Mutating a minibinder against FtsE

The target is the cell division ATP-binding protein FtsE from Pseudomonadota: MVNGQNLTALRRSAMPHVRRHFGMVFQDQKLLFDRCALDNVLLPLQIAGLPHREAVRRGRAALDKVGLLAREKANPIALSGGEQQRLAIARAVVNRPTVLIADEPTGNLDSESAAEILEIFADFHRVGVTVVVATHDQTWIERYHPNVLRLDRGRVVV

The starting minibinder is: SKKKYVPAPHKGGLYLYEYDPEKDTLTPLFEVPIGESANIVILDAKPSGFAPLDIEIDEDGNPKIIPKKKKNQ

Predicted starting complex, target first:
């Protein structure tokens, strides 16, 4: 039931089933340090109500796609920055979204790790995932020649 | 018919809309949590949840689909 004080157009909580089409990767990653890597990845599936055995199978597959399956039992504190980013990506894609959205996904990484993360996003794009990235890193533009919108102080600038 | 997700600029940020081709309606979903200043790089996929629709934002901040003129990809 919707509270009449909220605008229908901007409700963040309205349509949880729509949110499963989107995977989100944040600059601060928002990893949970009270659990292992696999359990971080399982969270979206558990919220969606998947049985545990199926959730584990999908979670391990997602970790494998980002090259992190061997670290599935590690606590995120034991992971490098690049490994933590791979973990965040695995969690974002575990629910098989059609759109992957990332805020500065390579902004805290050295150039070699950033290139590896870029390739992971490119791999998801090749298999049919739309990728939307906010970044200051020109490598994204130079490598992919994408559609670009410029955002300045919260406003789109042509 | 499949619903599609359309990114469009909106008052102070980037928003995602759900397009329903059966009803020809745009329903705003939420602000994309992207920082204040950045290049927004979009790698569209085919077939995807994103439609290459021409959208304009009116003076009140409401999105409208511009009538089609063979500007699709």
């Amino acid at each position: 039931m919707v509270n009449g004080q909220n605008l229908t157009a901007l409700r963040r909580s309205a349509m949880p089933h729509v949110r499963r089409h989107f995977g989100m990767v944040f600059q601060d990653q928002k990893l949970l340090f009270d659990r292992c890597a696999l359990d971080n990845v399982l969270l979206p599936l558990q919220i969606a109500g998947l049985p545990h055995r199926e959730a584990v199978r999908r979670g391990r597959a997602a970790l494998d796609k980002v090259g992190l399956l061997a670290r599935e039992k590690a606590n995120p504190i034991a992971l490098s920055g690049g490994e933590q980013q791979r973990l965040a990506i695995a969690r974002a894609v575990v629910n098989r979204p059609t759109v992957l959205i990332a805020d500065e996904p390579t902004g805290n990484l050295d150039s070699e790790s950033a290139a590896e993360i870029l390739e992971i996003f490119a791999d998801f794009h090749r298999v049919g995932v739309t990728v939307v990235v906010a970044t200051h890193d020109q490598t994204w533009i130079e490598r992919y020649h994408p559609n670009v919108l410029r955002l300045d102080r919260g406003r789109v600038v042509v | 018919s499949k619903k599609k997700y359309v990114p469009a600029p909106h008052k102070g940020g980037l928003y995602l809309y759900e397009y329903d081709p059966e009803k020809d309606t745009l329903t705003p979903l939420f602000e994309v949590p992207i920082g204040e200043s950045a290049n927004i790089v979009i790698l569209d996929a085919k077939p995807s949840g994103f439609a290459p629709l021409d959208i304009e934002i009116d003076e009140d901040g409401n999105p409208k689909i511009i009538p089609k003129k063979k500007k699709n990809q």

All structures described here, and all gains, losses and neutral effects, are computed estimates rather than measurements.

The first candidate carries Glu31Ser and Gly35Asp. In the binder, Glu31 lies on a strand with no lasting target contact, while Gly35, in a loop, only grazes FtsE Asp103 and Leu151. The pair is expected to enhance affinity, and this becomes the parent sequence. The binder shifts, Asp35 settles against the target's His136, and binder Ser37 trades its hydrogen bond with FtsE Asp152 for one with that histidine. Ser31 stays free, so Asp35 is the likelier contributor, though it is not tested alone.

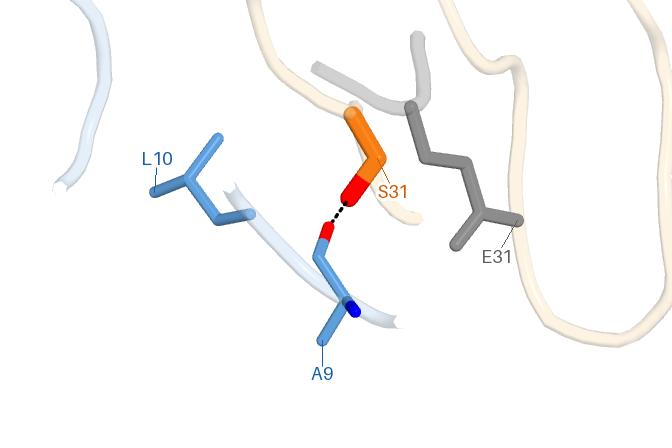
Glu31Ser near FtsE Ala9 and Leu10, with the old side chain gray, the new one orange and target residues blue. These views use one predicted model apiece and draw its polar contacts as dashes; the description keeps to bonds found in a majority of the models.

Next come Phe30Tyr, Pro33Ser and Ala38Arg. Phe30 rests on the target's Phe22, Met24 and Ile101, and Pro33 brushes its Asp103. Ala38 sits against FtsE Ala134 and Thr135 and shares a backbone hydrogen bond with Leu151. The predicted effect is strongly negative, and no reliable binding arrangement emerges. Arginine may be too large for the alanine's place, or a hydroxyl may suit the hydrophobic patch poorly.

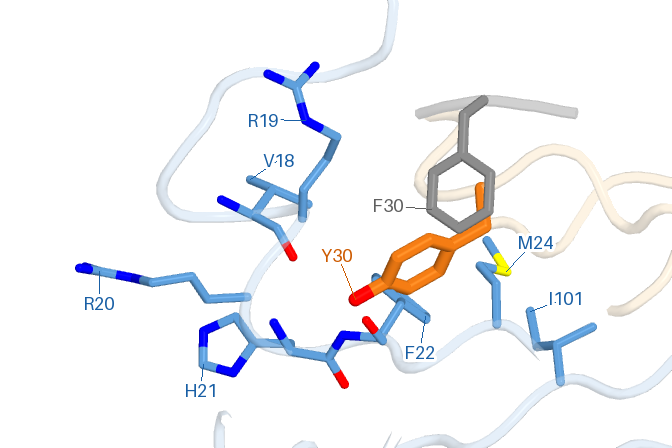
Phe30Tyr overlaid on the earlier pose, near FtsE Phe22, Met24 and Ile101.

Leu29Val and Ile42Leu alter two strands. Leu29 touches FtsE Val18 and Phe22, while Ile42 leans on FtsE Leu149 and pairs with the backbone of Asn147. This candidate is expected to reduce affinity. Val29 no longer reaches the target's Phe22, and Leu42 keeps the backbone bond but loses Leu149. Shortening one side chain and moving the branch of the other probably loosens the fit.

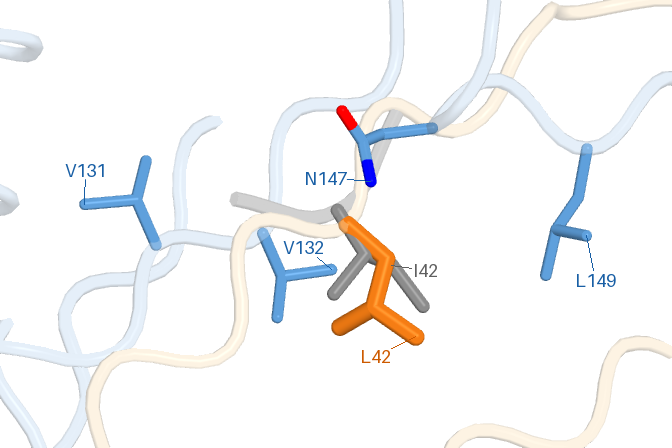
Ile42Leu beside FtsE Val132, Asn147 and Leu149.

Gly13Asn and Pro52Glu change a strand residue and a loop residue, neither in sustained contact with FtsE. The predicted effect is roughly neutral, and the parent sequence stays. Both new residues remain off the target. Binder Leu26 and Pro28 pick up contacts near the target's N terminus, apparently to little benefit.

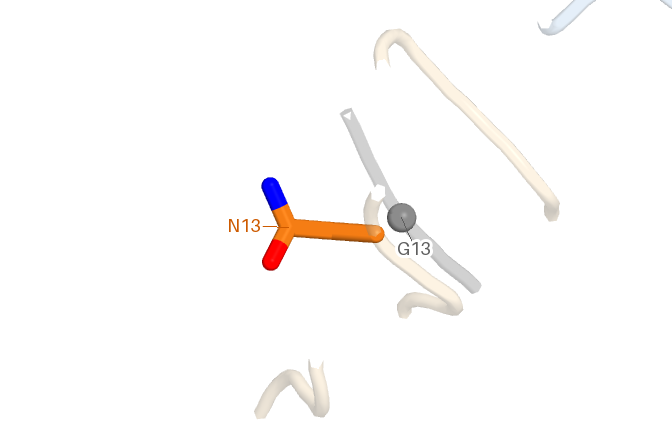
Gly13Asn, with no target residue close enough to draw.

The following candidate combines Pro9Glu and Tyr15Trp. Pro9, on the first strand, lies against FtsE Leu151 and Val156; Tyr15 has no stable partner. The predicted effect is negative. The binder moves, Glu9 retains only Leu151, and Trp15 finds nothing to hold. A charge beside hydrophobic side chains may be unfavorable, although the tryptophan could also contribute.

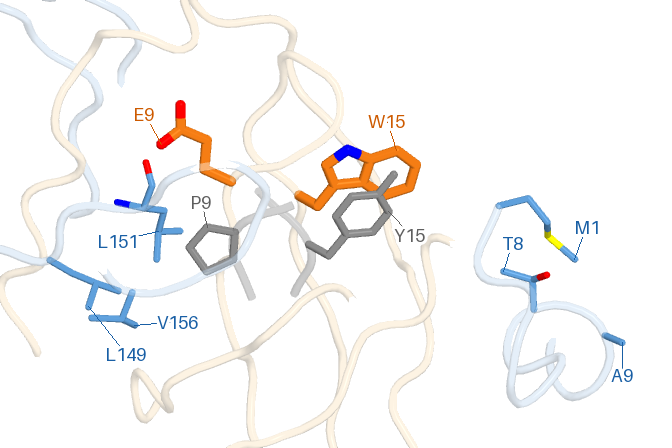
Pro9Glu and Tyr15Trp, with FtsE residues including Thr8, Leu151 and Val156.

Val32Ile, Ala38Gly and Glu56Met come together. Val32 contacts FtsE Met24, Ala38 nestles against FtsE Ala134 and Thr135, and Glu56 forms a salt bridge with FtsE Arg155. These mutations are expected to reduce affinity sharply, and the binder cannot be placed with confidence. Methionine cannot keep the salt bridge, glycine may loosen the loop, and isoleucine adds bulk; any could matter.

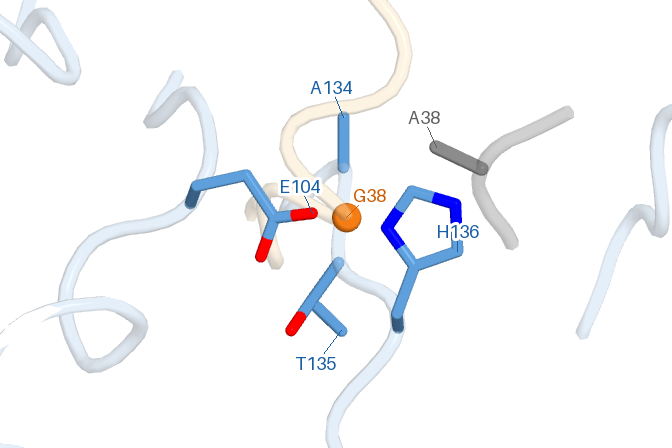
Ala38Gly overlaid on the earlier pose, beside FtsE Ala134, Thr135 and His136.

Leu16Phe and Phe30Leu exchange side chains between two binder strands. Both old residues touch the target's Phe22, and Phe30 also reaches its Met24 and Ile101. The predicted effect is positive, and both mutations enter the parent sequence. Phe16 now spans FtsE Phe22 and Ile101, while Leu30 keeps only Phe22. The new ring plausibly makes up for the old one by covering the patch from another strand.

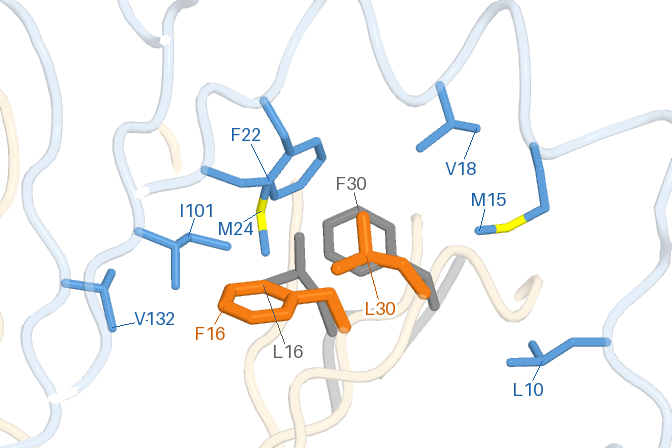
Leu16Phe and Phe30Leu around FtsE Val18, Phe22, Met24 and Ile101.

The next candidate carries Pro9Gln, Leu30Phe, Val41Asn and Asp54Glu. Pro9 touches FtsE Leu151 and Val156, and Leu30 touches FtsE Phe22. Val41 pairs with the backbone of the target's Val133 and contacts its Pro146, while Asp54 is unengaged. The set is expected to enhance affinity, and all four are carried forward.

In a shifted pose, Phe30 again covers FtsE Phe22, Met24 and Ile101, now with Phe16 also present. Asn41 keeps the strand pairing, adds hydrogen bonds to the target's Val133 backbone and Gln138, and lies against its Ile141 and Val148. Glu54 reaches FtsE Arg155, whereas Gln9 only skims the surface. Fuller aromatic coverage, an amide able to hydrogen bond and a longer acidic side chain could each help, but their shares cannot be separated. Proline at position 9 is evidently dispensable in this combination.

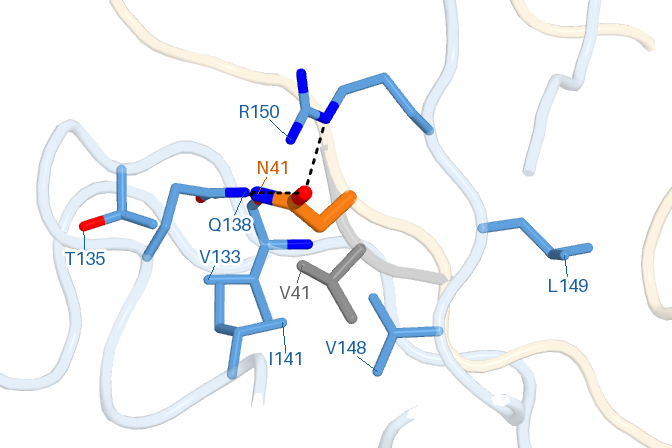
Val41Asn among FtsE Val133, Gln138, Ile141 and Val148.

Ala45Ser and Lys69Phe both fall in loops. Ala45 fits against FtsE Gly128, Val129 and Thr130, with its backbone hydrogen bonded to the threonine; Lys69 has no persistent contact. The predicted effect is strongly negative. Ser45 gains a hydrogen bond to the target's Gly128 backbone but stops packing against Val129 and Thr130, and Phe69 stays off the target. The polar bond may be a poor trade for alanine's close fit, though the phenylalanine is not excluded.

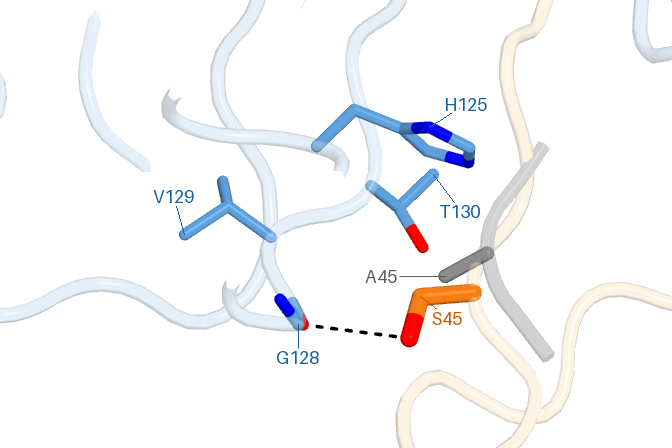
Ala45Ser beside FtsE Gly128, Val129 and Thr130.

Tyr5Ser is then paired with Pro47Lys. Tyr5, on the first strand, rests on FtsE His21 and Phe22, while the loop residue Pro47 has no regular partner. This candidate is expected to reduce affinity greatly, and it yields no dependable model of the complex. Losing either the aromatic contact or the proline's rigidity could be responsible.

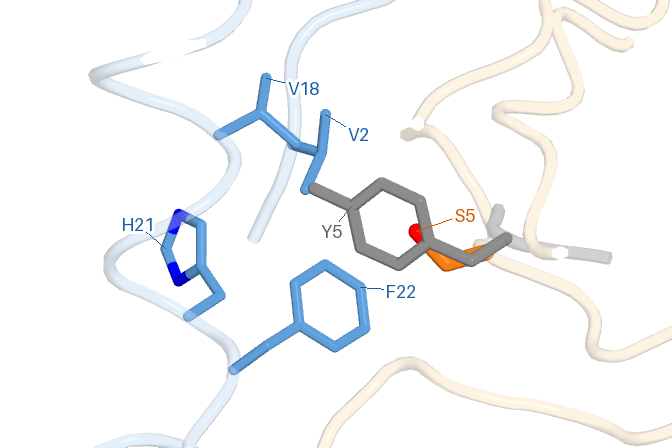
Tyr5Ser near FtsE Val2, Val18, His21 and Phe22.

Another candidate joins Tyr5Ser to Gly61Leu, changing the same tyrosine and a strand glycine that does not engage the target. The predicted effect is again strongly negative, with the binder's position unresolved. Suspicion falls on the shared mutation, since serine cannot cover the surface that a ring does.

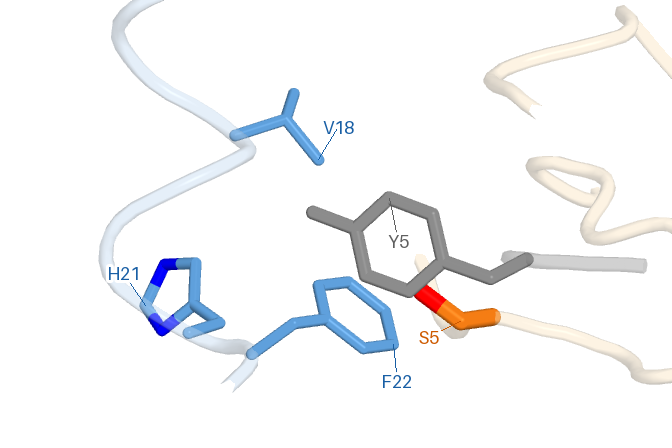
Tyr5Ser beside FtsE Val18, His21 and Phe22.

Tyr5Ser next appears with Asp44Pro. Tyr5 has the same partners, and Asp44, just past the strand that pairs with FtsE, hydrogen bonds to the target's Thr130 and, through its backbone, to His125. The combination is expected to reduce affinity substantially. With no trustworthy pose there are no new contacts to inspect, but the missing tyrosine remains the common factor.

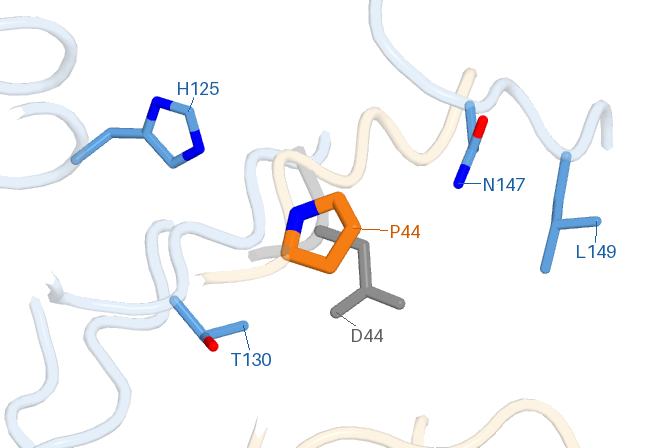
Asp44Pro near FtsE His125, Thr130 and Leu149.

Ser37Asn, Asp44Pro and Gly61Leu follow. Ser37 hydrogen bonds to FtsE His136, Asp44 to FtsE His125 and Thr130, and Gly61 is free. The predicted effect is positive, making this the parent sequence. Pro44 preserves the backbone bond to the target's His125 and adds packing against its Leu149, while Leu61 reaches FtsE Leu7. Asn37 hardly meets FtsE His136, but binder Asp35 now hydrogen bonds to it. The added hydrophobic contacts may explain the gain. Since Pro44 and Leu61 are tolerated here, Tyr5Ser probably drove the two preceding losses.

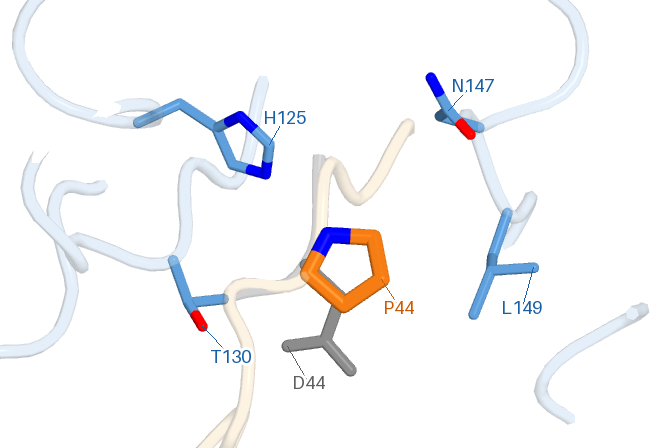
Asp44Pro with FtsE His125, Thr130, Asn147 and Leu149.

On this background come Tyr5Ser, Ala45Ser and Lys69Phe. Tyr5 contacts FtsE Phe22, Ala45 lies along FtsE Gly128 to Thr130, and Lys69 is unengaged. The candidate is expected to reduce affinity markedly. The binder repositions, Ser5 loses touch with the target, and Ser45 hydrogen bonds to FtsE Thr130 without alanine's packing. Phe69 lands on the target's His21, Phe22 and Val99, but this substitute ring apparently cannot offset the losses, which include contacts from binder Pro7 and Gln9.

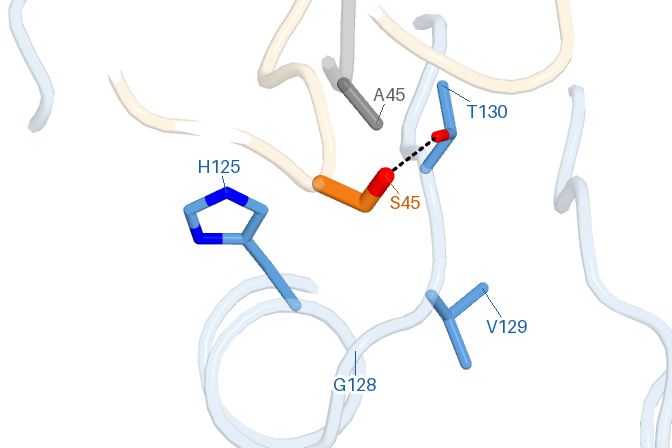
Ala45Ser near FtsE His125, Gly128 and Thr130.

Ala45Ser and Lys69Phe are then tried with Tyr5 in place, starting from the same packed alanine and free lysine. The predicted effect is strongly negative. The pose changes, and neither new residue holds on to FtsE. The pair is thus unfavorable in two parent sequences, possibly because Ala45 helps seat its loop, although the serine is never tested without Phe69.

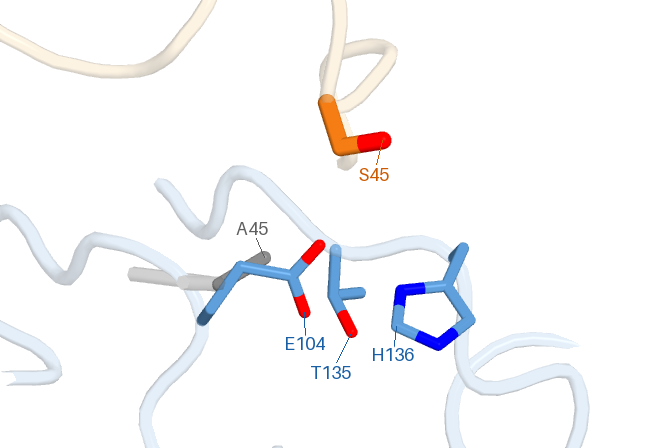
Ala45Ser with the old binder overlaid on the new pose, near FtsE Glu104, Thr135 and His136.

Another combination is Tyr5Ser, Pro47Lys and Lys69Phe. Tyr5 sits on FtsE Phe22, Pro47 grazes FtsE Thr130, and Lys69 has no partner. It is expected to reduce affinity severely, and no convincing complex is found. This fits the other candidates lacking Tyr5, without clearing the two accompanying mutations.

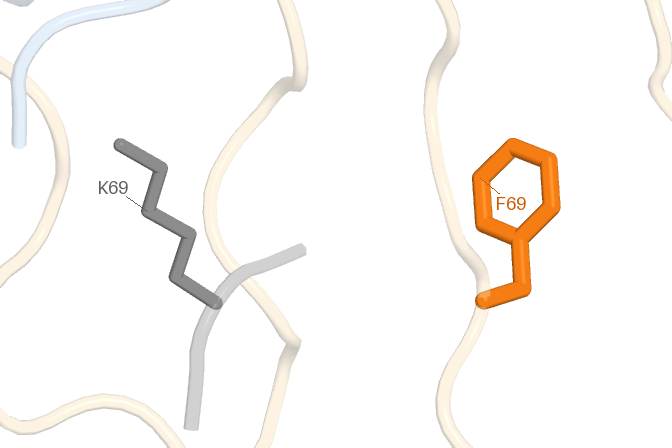
Lys69Phe overlaid on the earlier pose, with no target residue near enough to draw.

Phe30Ile, Pro33Asn and Ile55Ser all affect strands. Phe30 covers FtsE Ala14, Val18, Phe22, Met24 and Ile101, Pro33 lightly touches FtsE Asp103, and Ile55 pairs with the backbone of FtsE Gly154. The predicted effect is strongly negative, and the binding mode is uncertain. Isoleucine may cover the patch poorly, but leucine was accepted here alongside Phe16, so ring loss alone is a doubtful explanation. The two polar substitutions might instead disturb the binder's fold.

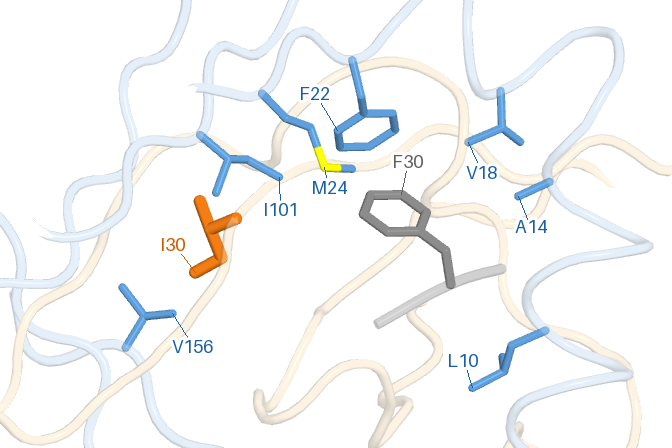
Phe30Ile overlaid on the earlier pose, among FtsE Val18, Phe22, Met24 and Ile101.

The best design overall is the parent sequence carrying Pro9Gln, Leu16Phe, Glu31Ser, Gly35Asp, Ser37Asn, Val41Asn, Asp44Pro, Asp54Glu and Gly61Leu. Its interface is confidently modelled, and its predicted binding is far better than that of the starting minibinder.

Its sequence is: SKKKYVPAQHKGGLYFYEYDPEKDTLTPLFSVPIDENANINILPAKPSGFAPLEIEIDEDLNPKIIPKKKKNQ

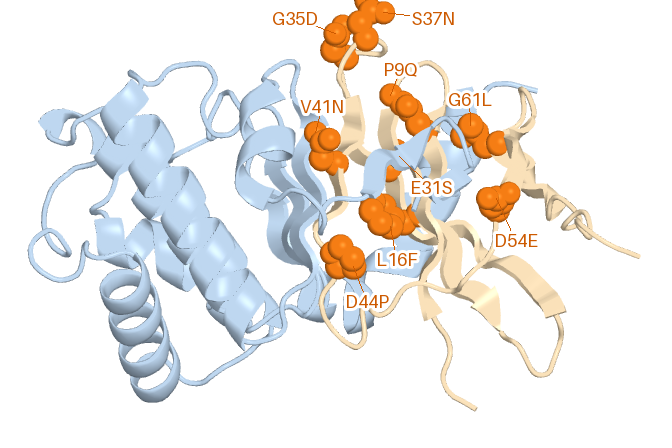
The final complex, with FtsE pale blue, the binder pale orange and side chains that differ from the start as orange spheres.

The predictions favor a binder that pairs a strand, here residues 39 to 43, with the target's backbone along Val131 to Thr135 and at Leu149 and Leu151. Ile40, Ile42 and Leu43 supply hydrophobic packing from this strand, and Asn41 adds hydrogen bonding. They also favor aromatic cover of the patch around FtsE Phe22, provided by binder Tyr5, Phe16 and Phe30, with Leu29 on the nearby FtsE Val18.

Around that core, the favored binder keeps small alanines at 38 and 45, places acidic Asp35 and Glu54 by the target's His136 and Arg155, and sets nonpolar Pro44 and Leu61 against the target's Leu149 and Leu7. The predictions most consistently disfavor Tyr5Ser and the pairing of Ala45Ser with Lys69Phe. More tentatively, they argue against arginine or glycine at 38, replacing Pro33, and combining Leu29Val with Ile42Leu. Because every candidate carries several mutations, each preference at a single position remains an inference.